Client: What surface of the target does the binder cover?

Consultant: A patch of loops and neighbouring helix on a ferredoxin from Bacillales. The 85-residue minibinder lies across it with its first and third helices. All the structures and binding effects here are predicted, not measured.

Client: The target sequence is: MAKYTWVDQETCIACGACGETAPDIFDYDEEGISYVILDNNSGECQVPEEFEDDLEDAHDGCPTSSIKVSEEPFGKAEKAS

The starting binder is: NNHNHNHRRRRLRVRILIASKLKEMHEVGLAYVKKDKELVVEIFKMMFEEAMREIEEAMRENGVVISKGMIRRIYEILLELVLRQ

In silico complex, binder last:
């Protein structure tokens, strides 16, 4: 089952949890805001299956629910919300 | 390398605690902000003071140092996010 992920950087509070939980998926910009490494936060590339458990843990632990998970790639309308 | 694994696990435990406290504050903030913004500010102040005591204890127990100034900055960003609702 395919998984895609995207960080809503407008609601990310730079708490640092996701990159510790899922270091192969998330890193931080110069302000500490999370982004998806794989696709530069585009939401368009499938997350490797070996990291899916870490992804769900990061999603569940995000204080503001800024980590989004979908079975389909994220589109421009979804990211503009 | 088992030693690096143990340090990473202890740091992760503390970061998960921080995130869980911020999540609780976010939920409380959203529940009350449209009713009384001044109350949310006061509740956040009290919740953050208590959370910091728990976080400091967890840092000591795990031998981990995370900047208290950074944690405060994150709290301030969260409060601003909630008050915009």
């Amino acid at each position: 089952m395919a998984k895609y992920t995207w960080v809503d950087q407008e609601t990310c509070i730079a708490c640092g949890a996701c990159g510790e939980t899922a270091p192969d998926i998330f890193d931080y910009d110069e302000e500490g805001i999370s982004y998806v490494i794989l696709d530069n936060n585009s939401g368009e590339c499938q997350v490797p299956e070996e990291f899916e458990d870490d992804l769900e843990d990061a999603h569940d632990g995000c204080p503001t629910s800024s980590i989004k998970v979908s079975e389909e790639p994220f589109g421009k309308a979804e990211k503009a919300s | 390398n088992n030693h690096n694994h143990n340090h990473r696990r202890r740091r992760l435990r503390v970061r998960i605690l921080i995130a869980s406290k911020l999540k609780e504050m976010h939920e409380v903030g959203l529940a009350y902000v449209k009713k009384d913004k001044e109350l949310v500010v006061e509740i956040f102040k009290m919740m953050f003071e208590e959370a910091m005591r728990e976080i400091e204890e967890a840092m000591r127990e795990n031998g981990v140092v995370i900047s208290k100034g950074m944690i405060r900055r994150i709290y301030e960003i969260l409060l601003e996010l909630v008050l915009r609702q």

What does Leu22Ile do to binding?

Consultant: It is predicted to impair binding severely. Leu22, in the binder's first helix, rests against target Ile13 and Pro63, whereas the mutant has no reliable placement. The side chains are the same size, so isoleucine's branching near the backbone may fit poorly.

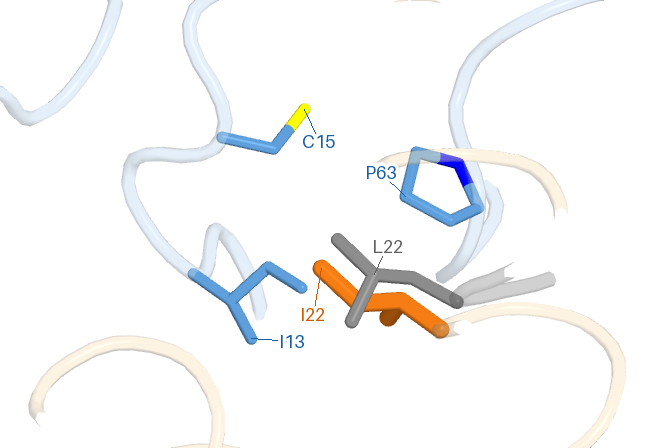
Leu22Ile beside target Ile13, Cys15 and Pro63, with the old side chain gray, the new one orange and target residues blue. Each close-up shows one of several predicted models, with close polar atoms joined by dashes; the text counts only contacts that most of the models share.

Client: Is Arg15Glu expected to enhance or reduce affinity?

Consultant: To reduce it sharply. Arg15, also in the first helix, forms a salt bridge with target Glu20. Glutamate would put like charges together, which may be why no convincing bound arrangement emerges.

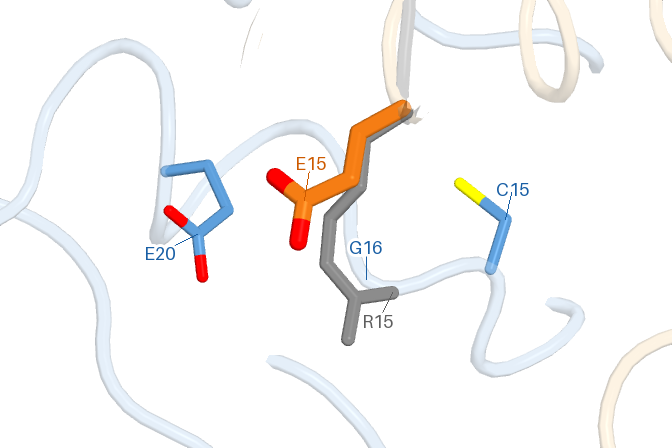
Arg15Glu laid onto the earlier pose, with target Cys15, Gly16 and Glu20.

Client: Following Ala19Met, how does the binder compare with the incumbent, the best design so far?

Consultant: It is predicted to bind far worse. The first helix's small Ala19 sits against target Pro63, and with methionine the binder's position becomes uncertain. Crowding is possible, but there are no contacts to confirm it.

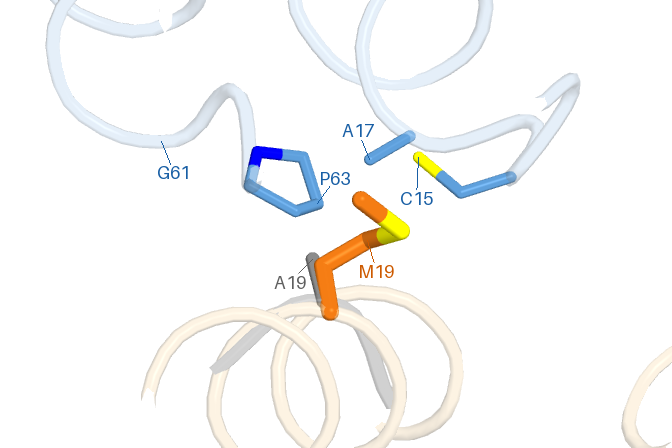
Ala19Met laid onto the earlier pose, with target Ala17, Gly61 and Pro63.

Client: Does Ile77Arg improve binding, or is it a liability?

Consultant: It greatly improves predicted binding, and this mutant becomes the incumbent. Ile77, in the third helix, touches only target Ile13. Arginine keeps that contact, adds target Ala14 and hydrogen-bonds to the backbone of target Glu31. Its long stem apparently preserves the packing while its charged tip reaches a polar partner.

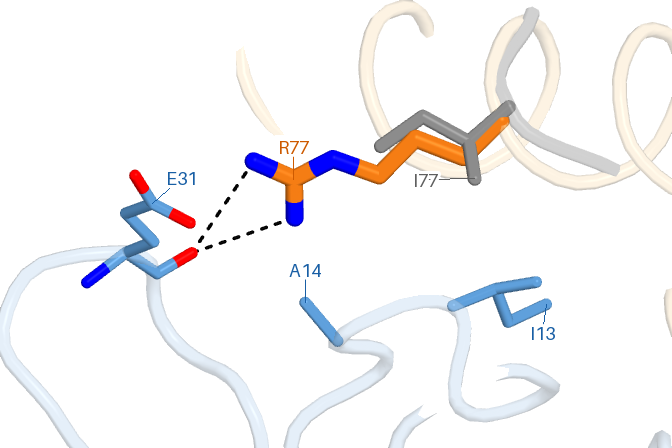
Ile77Arg with target Ile13, Ala14 and Glu31.

Client: Tell me whether Lys23Asn raises binding.

Consultant: It doesn't; predicted binding falls steeply. Lys23, in the first helix, lies against target Pro63 and hydrogen-bonds to the backbone of target Asp60. The shorter asparagine still touches the proline but bonds to that residue's backbone instead, seemingly a poor substitute.

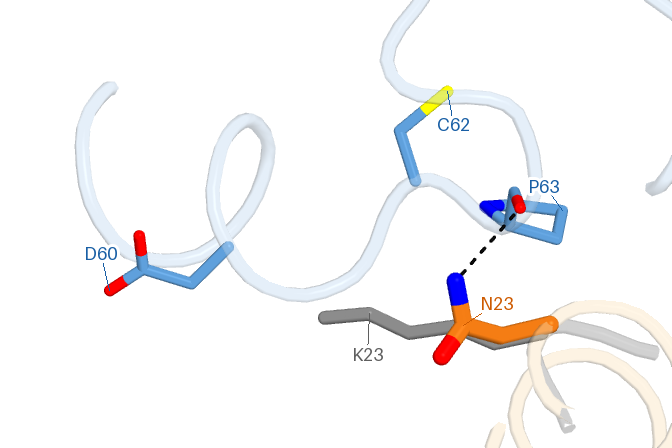
Lys23Asn with target Asp60, Cys62 and Pro63.

Client: Explain what Ile74Ala does to binding.

Consultant: It enhances modelled binding and joins Ile77Arg in the incumbent. Ile74, in the third helix, presses on target Ile13, Ala14 and Cys15, which alanine only grazes. Binder Met70 gains contact with target Cys15, so a smaller residue may let the helix settle differently. There are losses too: binder Arg77 leaves target Ala14, and binder Arg15 and Arg84 lose hydrogen bonds to the target backbone.

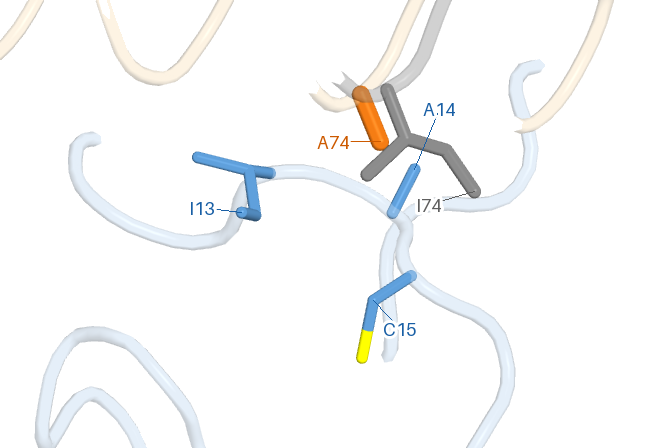
Ile74Ala with target Ile13, Ala14 and Cys15.

Client: Should Lys23Leu be affinity-enhancing or affinity-reducing?

Consultant: It is expected to be strongly reducing. Leucine still meets target Pro63 but cannot hydrogen-bond to target Asp60. Binder Met70 also loses target Cys15, although binder Arg15 regains its bond to that residue's backbone.

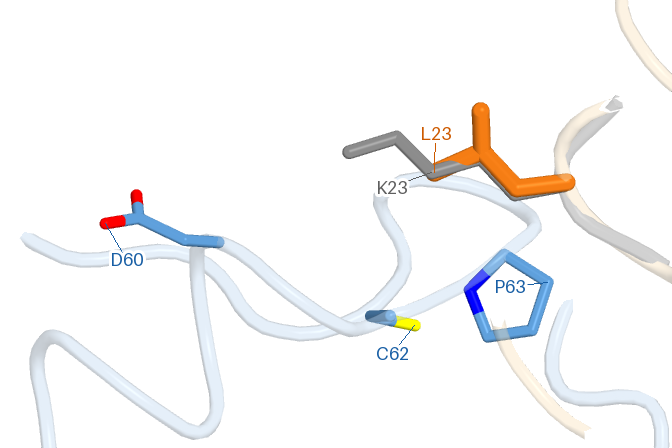
Lys23Leu with target Asp60, Cys62 and Pro63.

Client: How does the Lys23Phe mutant compare with the incumbent?

Consultant: It binds far worse in the prediction. The ring lies against target Pro63, but the bond to target Asp60 disappears. Extra hydrophobic surface does not seem to compensate.

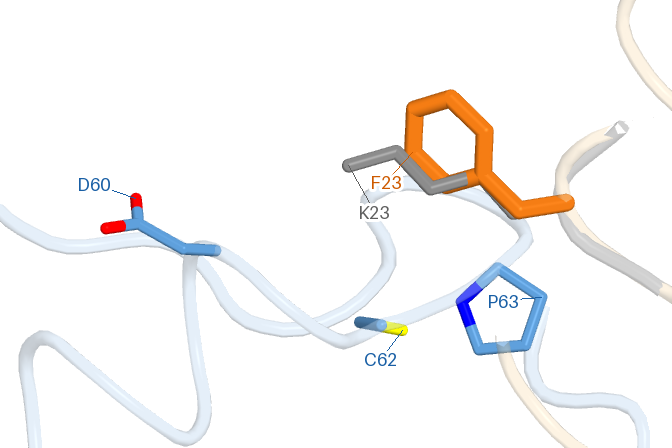
Lys23Phe with target Asp60, Cys62 and Pro63.

Client: Is Lys23Ile an improvement or a liability?

Consultant: A large predicted liability. Isoleucine likewise keeps target Pro63 and loses target Asp60. Together, these swaps suggest the position needs a long, positively charged hydrogen-bond donor.

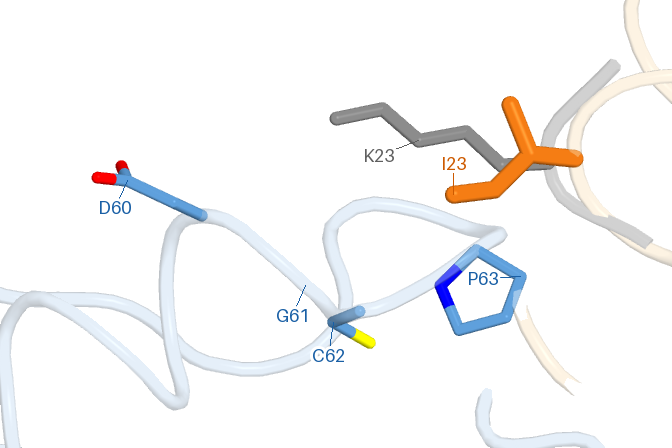
Lys23Ile with target Asp60, Gly61, Cys62 and Pro63.

Client: Does Arg15Met raise binding?

Consultant: It does in the prediction, and the swap is carried forward. Methionine gives up the salt bridge to target Glu20 but still lies against it and adds target Gly16, while binder Ala74 settles onto target Cys15. Binder Arg11 also pairs with that glutamate, so flexible nonpolar packing may be worth more here than a second positive charge.

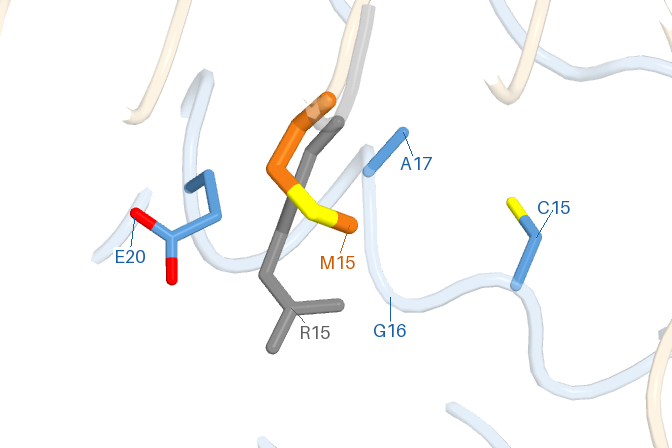
Arg15Met with target Gly16, Ala17 and Glu20.

Client: What effect does Ala19Arg have?

Consultant: It leaves computed binding about unchanged, so alanine stays. Arginine keeps target Pro63, adds target Ala17 and Gly61, and forms a salt bridge and a backbone hydrogen bond with target Asp57. The cost of confining a long, charged side chain may cancel those gains.

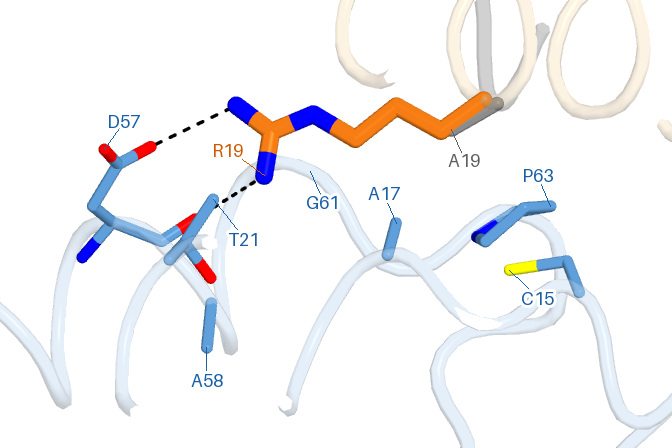
Ala19Arg with target Ala17, Asp57, Gly61 and Pro63.

Client: Would you expect Ala19Tyr to enhance or reduce affinity?

Consultant: A large reduction is expected. Tyrosine leaves target Pro63 for target Cys15, Gly16 and Ala17, hydrogen-bonding to the backbone of the latter two. Binder Lys23 loses its bond to target Asp60, and binder Leu12 loses target Thr21, suggesting that the rigid ring displaces the helix.

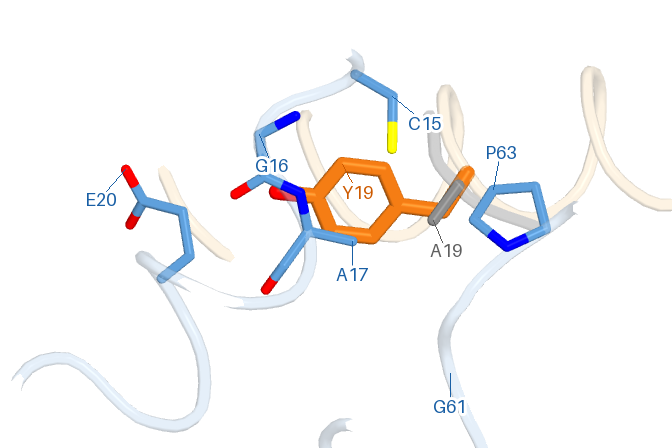
Ala19Tyr with target Cys15, Gly16, Ala17 and Pro63.

Client: With Ala19Met made on the present incumbent, how does binding compare?

Consultant: It is predicted to be worse. This time methionine has a defined place, keeping target Pro63 and adding target Ala17 and Gly61. Those contacts don't explain the loss; perhaps it pays for its bulk without arginine's compensating salt bridge.

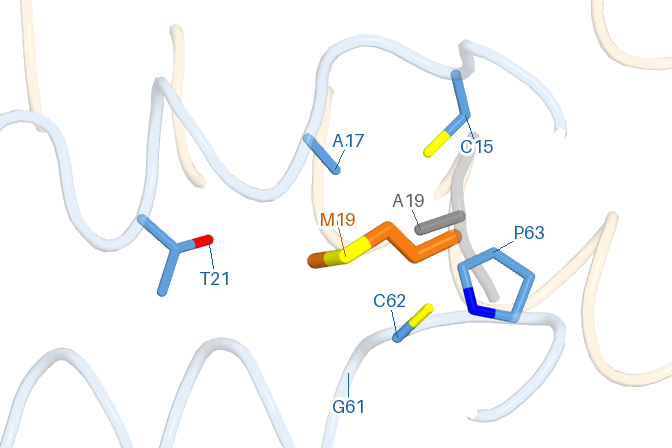
Ala19Met with target Ala17, Thr21, Gly61 and Pro63.

Client: Does Ala74Lys help, or is it a liability?

Consultant: It's a serious liability for modelled binding. Lysine hydrogen-bonds to the backbone of target Ala14 but loses target Ile13. Binder Arg11 loses its salt bridge to target Glu20, binder Met15 its packing there, and binder Met70 its contact with target Cys15. The long side chain probably disturbs how both helices sit.

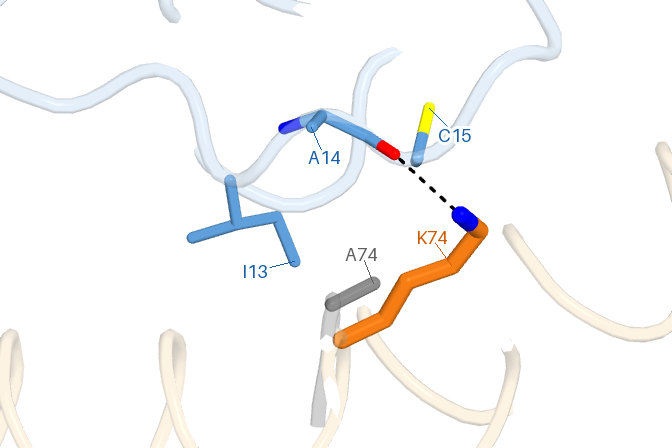
Ala74Lys with target Ile13, Ala14 and Cys15.

Client: Say whether Lys23Arg raises binding.

Consultant: It doesn't; predicted binding is essentially flat, and lysine stays. Arginine retains the contact with target Pro63 and the bond to target Asp60, adding one to the backbone of target Cys62. That fits the apparent need for a long, positive donor.

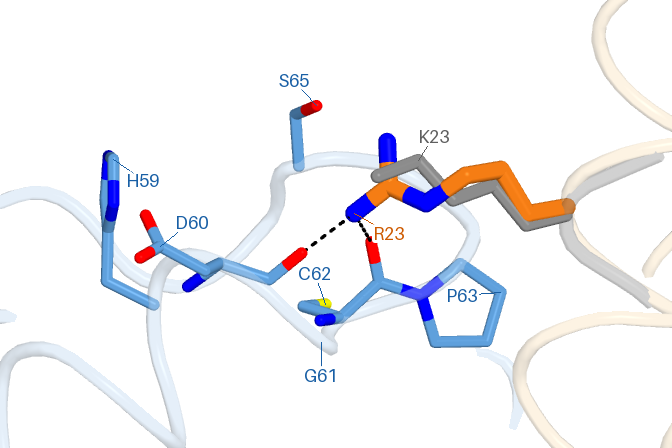
Lys23Arg with target Asp60, Cys62 and Pro63.

Client: What does Tyr75Phe do to binding?

Consultant: It impairs predicted binding. The swap removes a hydroxyl in the third helix, but neither residue touches the target consistently, so the contacts leave this unexplained.

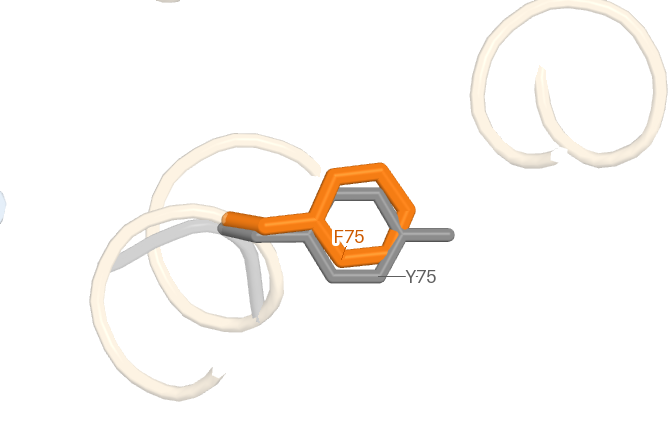
Tyr75Phe, with no target residue close enough to be drawn.

Client: Is Ala74Ser expected to be enhancing or reducing?

Consultant: It is expected to be neither, so alanine remains. Serine keeps target Cys15 and hydrogen-bonds to the backbone of target Ile13 and Ala14, while binder Met70 loses its contact with that cysteine. Smallness seems to matter more here than polarity.

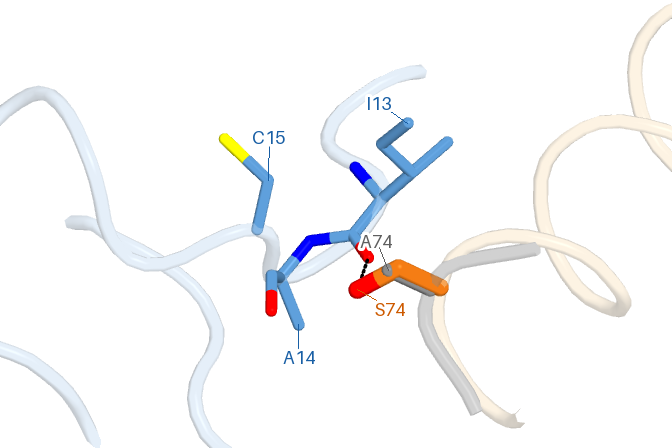
Ala74Ser with target Ile13, Ala14 and Cys15.

Client: Which design is best overall?

Consultant: The one carrying Arg15Met, Ile74Ala and Ile77Arg. It is predicted to bind far better than the start, with a confidently modelled interface.

Its sequence is: NNHNHNHRRRRLRVMILIASKLKEMHEVGLAYVKKDKELVVEIFKMMFEEAMREIEEAMRENGVVISKGMIRRAYERLLELVLRQ

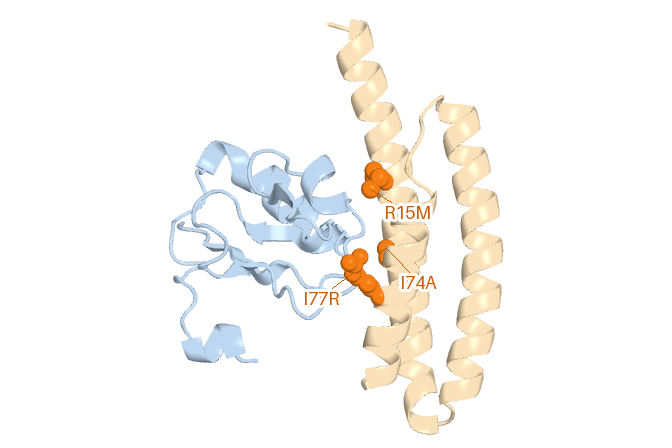
The whole final complex, target pale blue and binder pale orange, with side chains that differ from the start as orange spheres.

Client: What does this target want from a binder?

Consultant: The predictions favor nonpolar packing around target Ile13 and Pro63, bordered by hydrogen bonds to the target backbone. On the binder's first helix, that means leucine at 22, lysine or arginine at 23 to reach target Asp60, and methionine at 15 beside Arg11's salt bridge to target Glu20. Alanine suffices at 19, though arginine is tolerated.

On the third helix, they favor alanine or serine at 74, tyrosine over phenylalanine at 75, and arginine at 77, which in the final design also forms a salt bridge with target Glu31. Binder Leu12, His26, Met70, Leu78, Leu81 and Arg84 complete the interface, though, like Arg11, they are untested by any swap.

The predictions argue against glutamate at binder position 15, methionine or tyrosine at 19, isoleucine at 22, uncharged replacements at 23 and bulk at 74. They also suggest judging each new contact by what it displaces elsewhere.